The target was a DUF3168 domain-containing protein from Hyphomicrobiales.

Target sequence: MADPAIISGNQAADVSSSSPTSRLVAGVVAVLEAEMTREFYVGPMPDKPADFDLGEREGAVLVHYRSGKGMGVDADADQQRELTIDVHLRLRGLAGRFGVAVQLDAVMGSLLGRQIQGSTRFRYGGDQFVQERDGIWDHVVTFTTTQPAVARRHPDWRPY

Starting nanobody sequence: QVQLQESGGGLVQAGGSLRLSCAASGGVFPYMDIAWFRQAPGKAREFAAGIEYLNGRIDYEDSVKGRFTISRDNAKNTMYLQMNSLKPEDTAVYYCAAGYAFRVGSIKNPKDLDYWGKGTQVTVSS

Computed backbone of the complex, before any changes:
Amino acid sequence: MADPAIISGNQAADVSSSSPTSRLVAGVVAVLEAEMTREFYVGPMPDKPADFDLGEREGAVLVHYRSGKGMGVDADADQQRELTIDVHLRLRGLAGRFGVAVQLDAVMGSLLGRQIQGSTRFRYGGDQFVQERDGIWDHVVTFTTTQPAVARRHPDWRPY
Amino acid sequence: QVQLQESGGGLVQAGGSLRLSCAASGGVFPYMDIAWFRQAPGKAREFAAGIEYLNGRIDYEDSVKGRFTISRDNAKNTMYLQMNSLKPEDTAVYYCAAGYAFRVGSIKNPKDLDYWGKGTQVTVSS
């Protein structure tokens, strides 16, 4: 009795580039990669941070989507999300051209007030020293932004 | 600096349940791998359960799997261990532990975890 052949194959099948959260993280990485010097590795936070090795780089800038919080609600798909993005700095020192202070300011100058992948302007959420071990200094800079939350549409979904 | 404080320990009959809590202060808990360890009298401290920071991956020591449930509430900077179907061999001091993910090669290795609570006693009578 069901008619399974009615669904449009092209529109239903392609969801690979539709992740707003994934695109936001990639966008932040792209901005930082373009703005930071080539002595730095820039990328998303690896799944196993303890295996990350600076190698010959002067430091690393690692982007991690930490959380999202619902804001304002619309019956359909217009809910907003406040997103928290952590930018981890792994550096070989506090001072000098490649030190924490200079790199913190570089990250701030690259992201504060910027709109990325349709977000609102990034706002400073704080920063803090996390640890120093074996000459490696870890610091986290946090930003917040907002994006629309988008409801997934299924063939039987109705807006109301 | 991160400080950890456990609560919820006590005496319970075999087959009973307890819920341990670990409250963190000092501001970096969201970036930490977190774990519960336990130490029975005369034994080494051993891993019981843990949560990795980035992916939320949970791991359990084999003897507690299916009976213990670890969870976390980042808004409250608190980790929990729900312990069901308790056995006398679960008697131990339970420790909350945490470490920054870049420092933690394995959440099962106590040397990788920089921050520790004072422990809470769990005693399971037969």
């Amino acid at each position: 009795m069901a008619d399974p052949a009615i669904i449009s194959g092209n529109q239903a099948a392609d969801v690979s580039s539709s992740s707003p959260t994934s695109r936001l993280v990639a966008g932040v990485v792209a901005v930082l990669e373009a703005e930071m010097t080539r002595e730095f590795y820039v990328g998303p936070m690896p799944d196993k941070p303890a295996d990350f090795d600076l190698g010959e780089r002067e430091g690393a800038v690692l982007v991690h989507y930490r959380s999202g919080k619902g804001m304002g609600v619309d019956a359909d798909a217009d809910q907003q999300r406040e997103l928290t993005i952590d930018v981890h700095l792994r550096l070989r020192g506090l001072a000098g051209r490649f030190g924490v202070a200079v790199q913190l300011d570089a990250v701030m100058g690259s992201l504060l007030g910027r709109q990325i992948q349709g977000s609102t302007r990034f706002r400073y959420g704080g920063d803090q020293f996390v640890q120093e071990r074996d000459g490696i200094w870890d610091h986290v800079v946090t930003f917040t932004t907002t994006q629309p939350a988008v409801a997934r549409r299924h063939p039987d979904w109705r807006p109301y | 600096q991160v400080q950890l404080q456990e609560s919820g320990g006590g005496l319970v009959q075999a087959g009973g349940s307890l819920r341990l809590s670990c409250a963190a202060s000092g501001g970096v808990f969201p970036y930490m791998d977190i774990a519960w360890f336990r130490q029975a009298p005369g034994k080494a401290r051993e891993f019981a359960a843990g949560i990795e920071y980035l992916n939320g991956r949970i791991d359990y020591e084999d003897s507690v799997k299916g009976r213990f449930t670890i969870s976390r509430d980042n808004a409250k900077n608190t980790m929990y261990l729900q312990m069901n179907s308790l056995k006398p061999e679960d008697t131990a001091v339970y420790y909350c532990a945490a470490g920054y993910a870049f420092r933690v090669g394995s959440i099962k290795n106590p040397k990788d975890l920089d921050y520790w609570g004072k422990g809470t006693q769990v005693t399971v009578s037969s």

Nothing here was measured; all structures and effects on binding are computed predictions.

The first candidate carried A101R in the binder's CDR3 (residues are numbered sequentially along each chain). Computed for this substitution: much weaker binding than the starting design, which served as the reference. Binder A101 had rested against target P49, a small nonpolar contact well suited to a methyl group. The arginine variant could not be placed reliably on the target, but a long, charged side chain probably fitted poorly beside the proline ring.

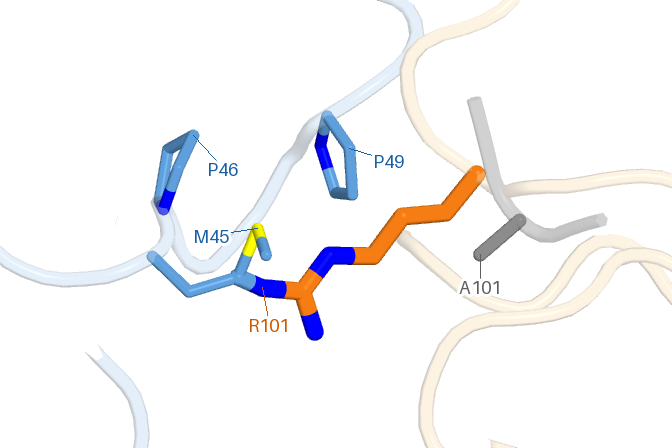
A101R, with the old side chain in gray, the new one in orange and target M45, P46 and P49 in blue. Only one of the repeated predictions is pictured each time, with dashes for its possible hydrogen bonds; the description keeps to bonds found in a majority of the models.

Given F102W in CDR3, predicted binding dropped. Binder F102 had nestled among target M45, P49, F52, L62 and R90, a largely hydrophobic patch that suits a phenyl ring. Tryptophan kept the aromatic character but may have been too bulky; its own contacts were uncertain.

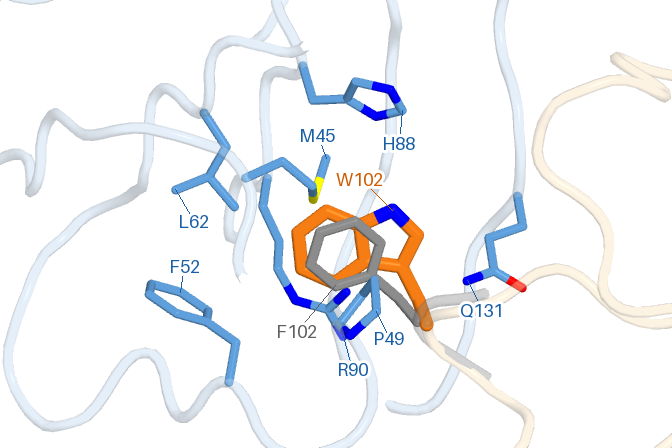
F102W among target M45, P49, F52, L62 and R90.

V104M, also in CDR3, was a predicted loss for binding. Binder V104 had only grazed target K48 and A50, so there was little direct contact to lose. No dependable arrangement emerged for methionine, and the contacts did not explain the result.

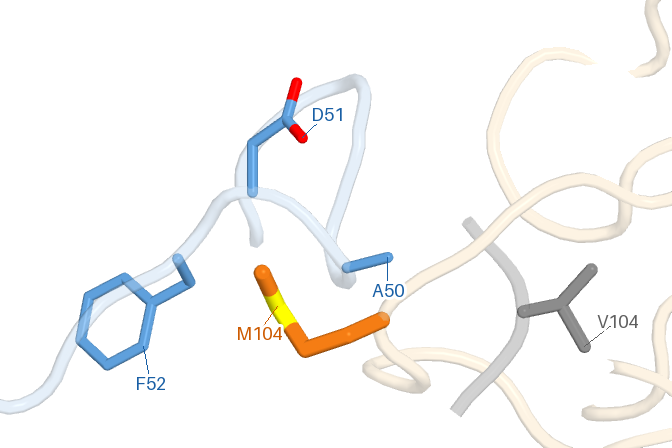
V104M overlaid on the reference pose, near target A50, D51 and F52.

Computed for Y53H in CDR2: far weaker binding. Binder Y53 had both leaned on target H64 and hydrogen-bonded to it. Histidine can also form hydrogen bonds, but it is shorter and may not have reached the same partner. Where it would sit remained unclear.

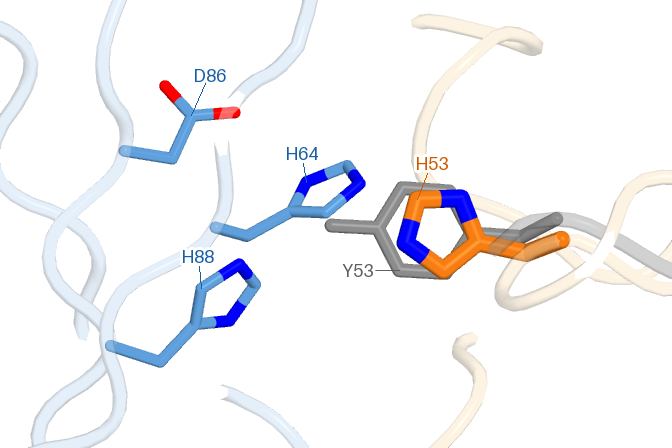
Y53H overlaid on the reference pose, with target H64, D86 and H88.

With F102K, modelled binding fell sharply. The binder's phenyl ring gave way to a flexible chain ending in a positive charge. The complex was not confidently modelled, but lysine would plausibly cover the hydrophobic patch poorly and be repelled by target R90.

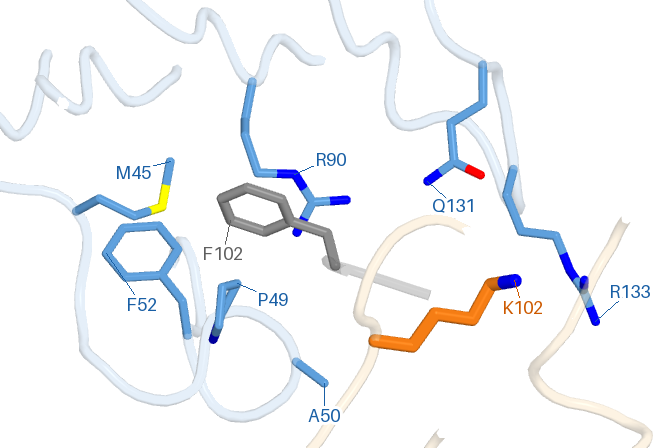
F102K on the reference pose, with target M45, P49, F52 and R90.

Y53W was a large predicted loss for binding. Tryptophan put a wider ring system where binder Y53 had met target H64, and its placement was unresolved. Since a smaller and a larger aromatic had both fared badly, tyrosine's particular shape and terminal hydroxyl seemed to matter.

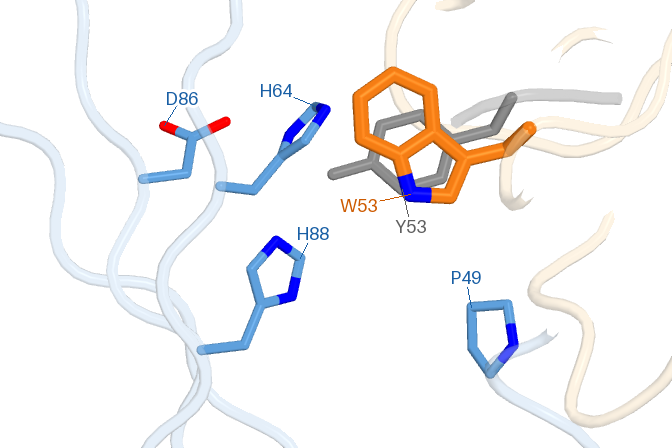
Y53W on the reference pose, with target P49, H64, D86 and H88.

Computed for F102N: much weaker binding. Asparagine is small and polar, and probably could not replace the ring's packing against target M45, F52 and L62, although no trustworthy structure showed this. Because it is neutral, the result suggested that this binder position could suffer badly even without an added charge.

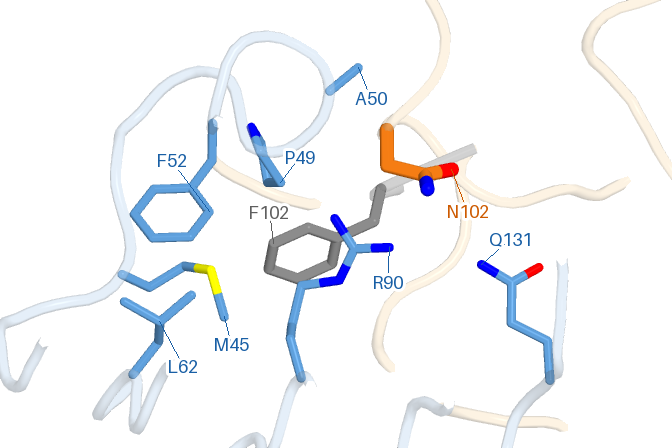
F102N superimposed on the reference, with target M45, P49, F52, L62 and R90.

Given L54G+D114N, predicted binding dropped steeply. Binder L54, in CDR2, had lain against target M45, D47, P49 and H64, while binder D114, in CDR3, had formed a salt bridge with target R133. Glycine removed the leucine side chain, and asparagine removed the aspartate's charge. The new contacts could not be established, and either change, or both, could have been responsible.

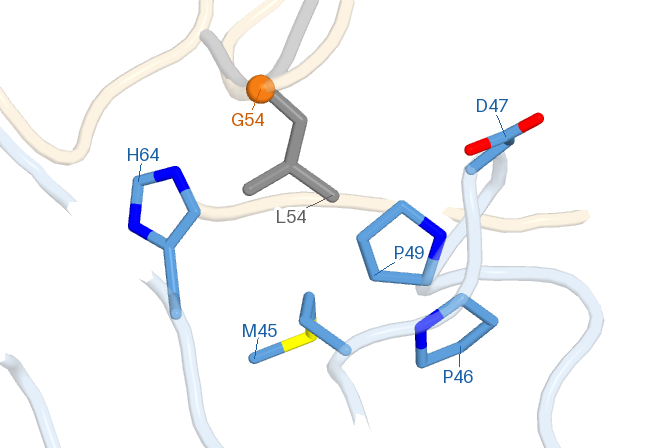
L54G superimposed on the reference, with target M45, D47, P49 and H64.

F102M was a large loss for computed binding. Methionine is hydrophobic, so it might have suited the patch around target M45 and F52, yet it gave no convincing bound arrangement. Of the replacements for binder F102, tryptophan had cost the least, which suggested that the site favored a flat, rigid ring over nonpolar character alone.

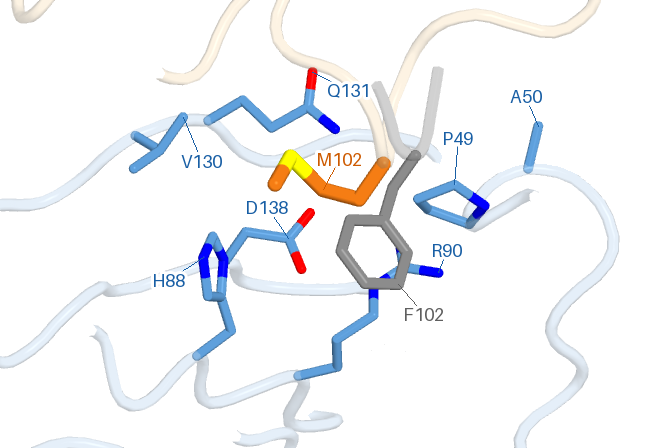
F102M overlaid on the reference pose, with target P49, H88, R90 and V130.

Computed for F102W+Y115G: weaker binding. Alongside the enlarged ring at binder position 102, this candidate removed the CDR3 side chain of Y115, which had just brushed target V130. Neither new residue could be located with confidence. F102W alone had already been unfavorable, so the pair revealed little about Y115.

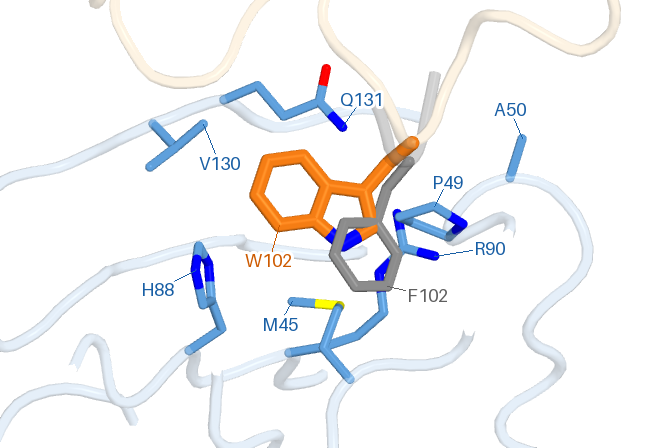
F102W beside target M45, P49, H88 and R90.

With Y100R in CDR3, expected binding fell a long way. Binder Y100 had hydrogen-bonded to target H88 and fitted against H88, V130 and D138. Arginine might seem a natural partner for the target's acidic D138, but no reliable model supported that pairing. Losing the tyrosine's combination of ring packing and hydrogen bonding was the likelier effect.

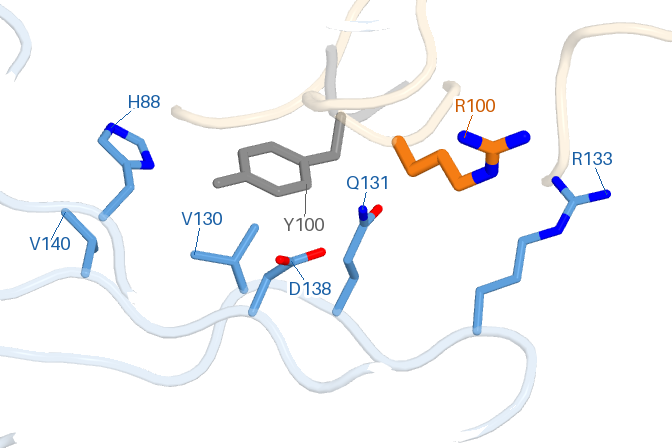
Y100R with target H88, V130, R133 and D138.

D114L was a predicted loss for binding. Leucine's contacts were uncertain, but it could not maintain the salt bridge from binder D114 to target R133. Made alone, this substitution gave clearer evidence than the earlier pair containing D114N that a negative charge was useful here.

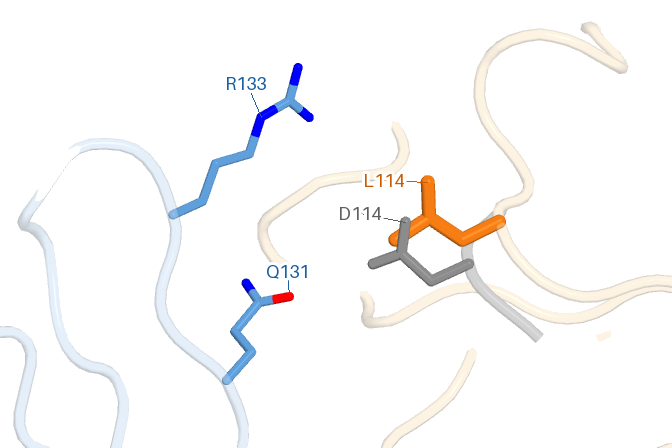
D114L beside target Q131 and R133.

Computed for L54I+A101K: far weaker binding. Both original binder residues had touched target P49, and their replacements could not be positioned reliably. Isoleucine moved a branch closer to the backbone, while lysine put length and charge where alanine had been. The resemblance to A101R made lysine the likelier cause, but the two effects were not separated. The starting design was still the reference.

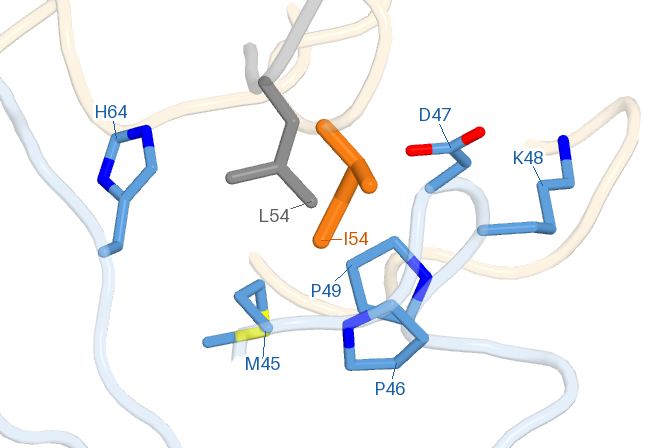
L54I on the reference pose, with target M45, D47, P49 and H64.

Given V104T, predicted binding rose greatly, and this candidate became the reference. Threonine has nearly the shape of valine, with a hydroxyl in place of one methyl group. Binder V104 had skimmed target K48 and A50, and T104 made only glancing contact with A50.

The more substantial changes lay elsewhere. Binder Y53 exchanged its hydrogen bond to target H64 for one to D86 and gained packing against target H88, while binder Y31, in CDR1, came to lie against target Q128. The threonine may have altered how CDR3 sat and so let the binder settle differently, but its own contacts did not explain so large a gain.

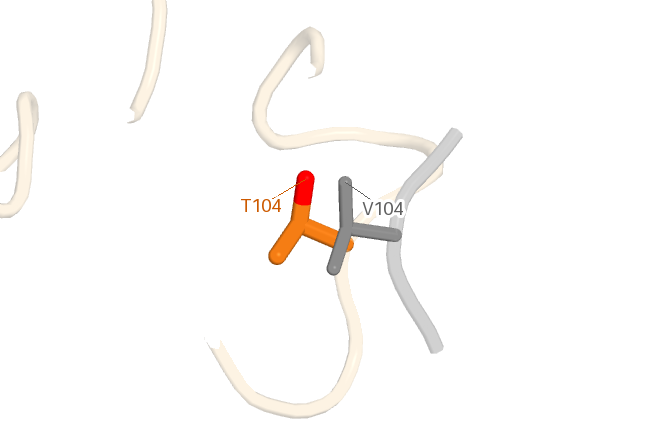
V104T, with no target residue near enough to be drawn.

G56D+R103D, added on top of V104T, was a predicted gain for binding and became the new reference. Binder G56, in CDR2, had made no consistent contact, whereas D56 formed a salt bridge with target R66. Binder R103, in CDR3, had pressed against target R133, putting like charges together; D103 instead formed a salt bridge with R133 and a hydrogen bond to target Q131.

The backbone of binder P30 also gained a hydrogen bond to target R66, although the binder's framework R72 now lay close to that same positive residue. Each aspartate complemented a target arginine, a plausible reason for the gain, but neither was tried alone, so the credit belonged to the pair.

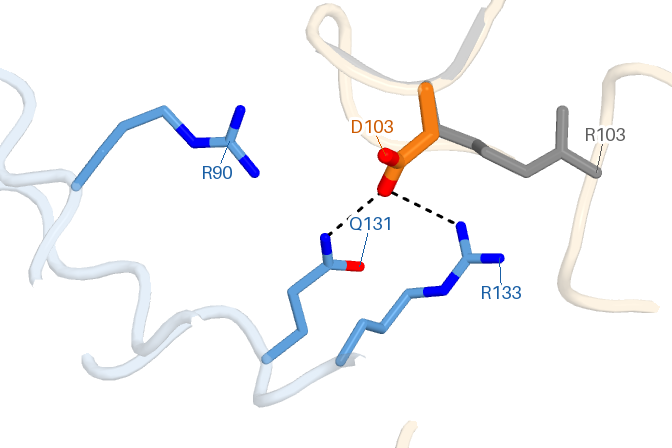
R103D with target R90, Q131 and R133.

The best design overall was therefore G56D+R103D+V104T. It was predicted to bind far better than the starting nanobody, and its interface was modelled with moderate confidence.

Final sequence: QVQLQESGGGLVQAGGSLRLSCAASGGVFPYMDIAWFRQAPGKAREFAAGIEYLNDRIDYEDSVKGRFTISRDNAKNTMYLQMNSLKPEDTAVYYCAAGYAFDTGSIKNPKDLDYWGKGTQVTVSS

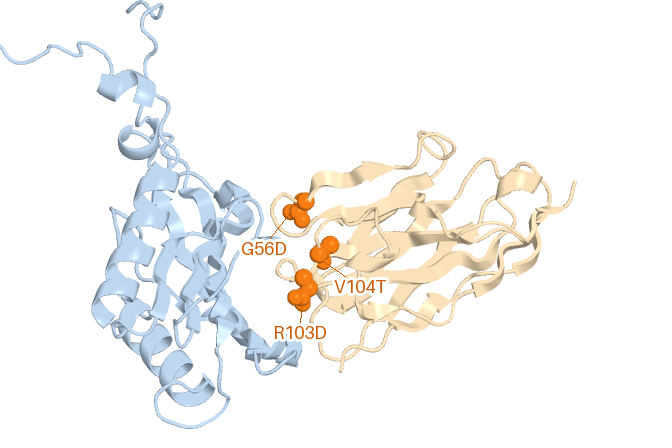
The whole final complex, with the target in pale blue, the binder in pale orange and the side chains changed by G56D+R103D+V104T as orange spheres.

Against this target, the predictions favored a closely fitted aromatic core. Binder position 102 did best as phenylalanine, against the patch around target M45, P49, F52 and L62. Tyrosine was preferred at binder positions 53 and 100, where it combined packing with hydrogen bonds: Y53 to target D86 and H88 in the final model, and Y100 to H88. Beside target P49, the binder kept a small A101 and a hydrophobic L54, although the leucine was only ever changed as part of a pair.

Around that core, the predictions favored acidic side chains facing the target's arginines, with binder D56 at R66 and binder D103 and D114 at R133. At binder position 104 they preferred threonine to valine or methionine, for reasons that remained unclear. They argued against resizing or removing the core rings, putting long, positive side chains at binder positions 100 to 102, and giving up the negative charge at 114.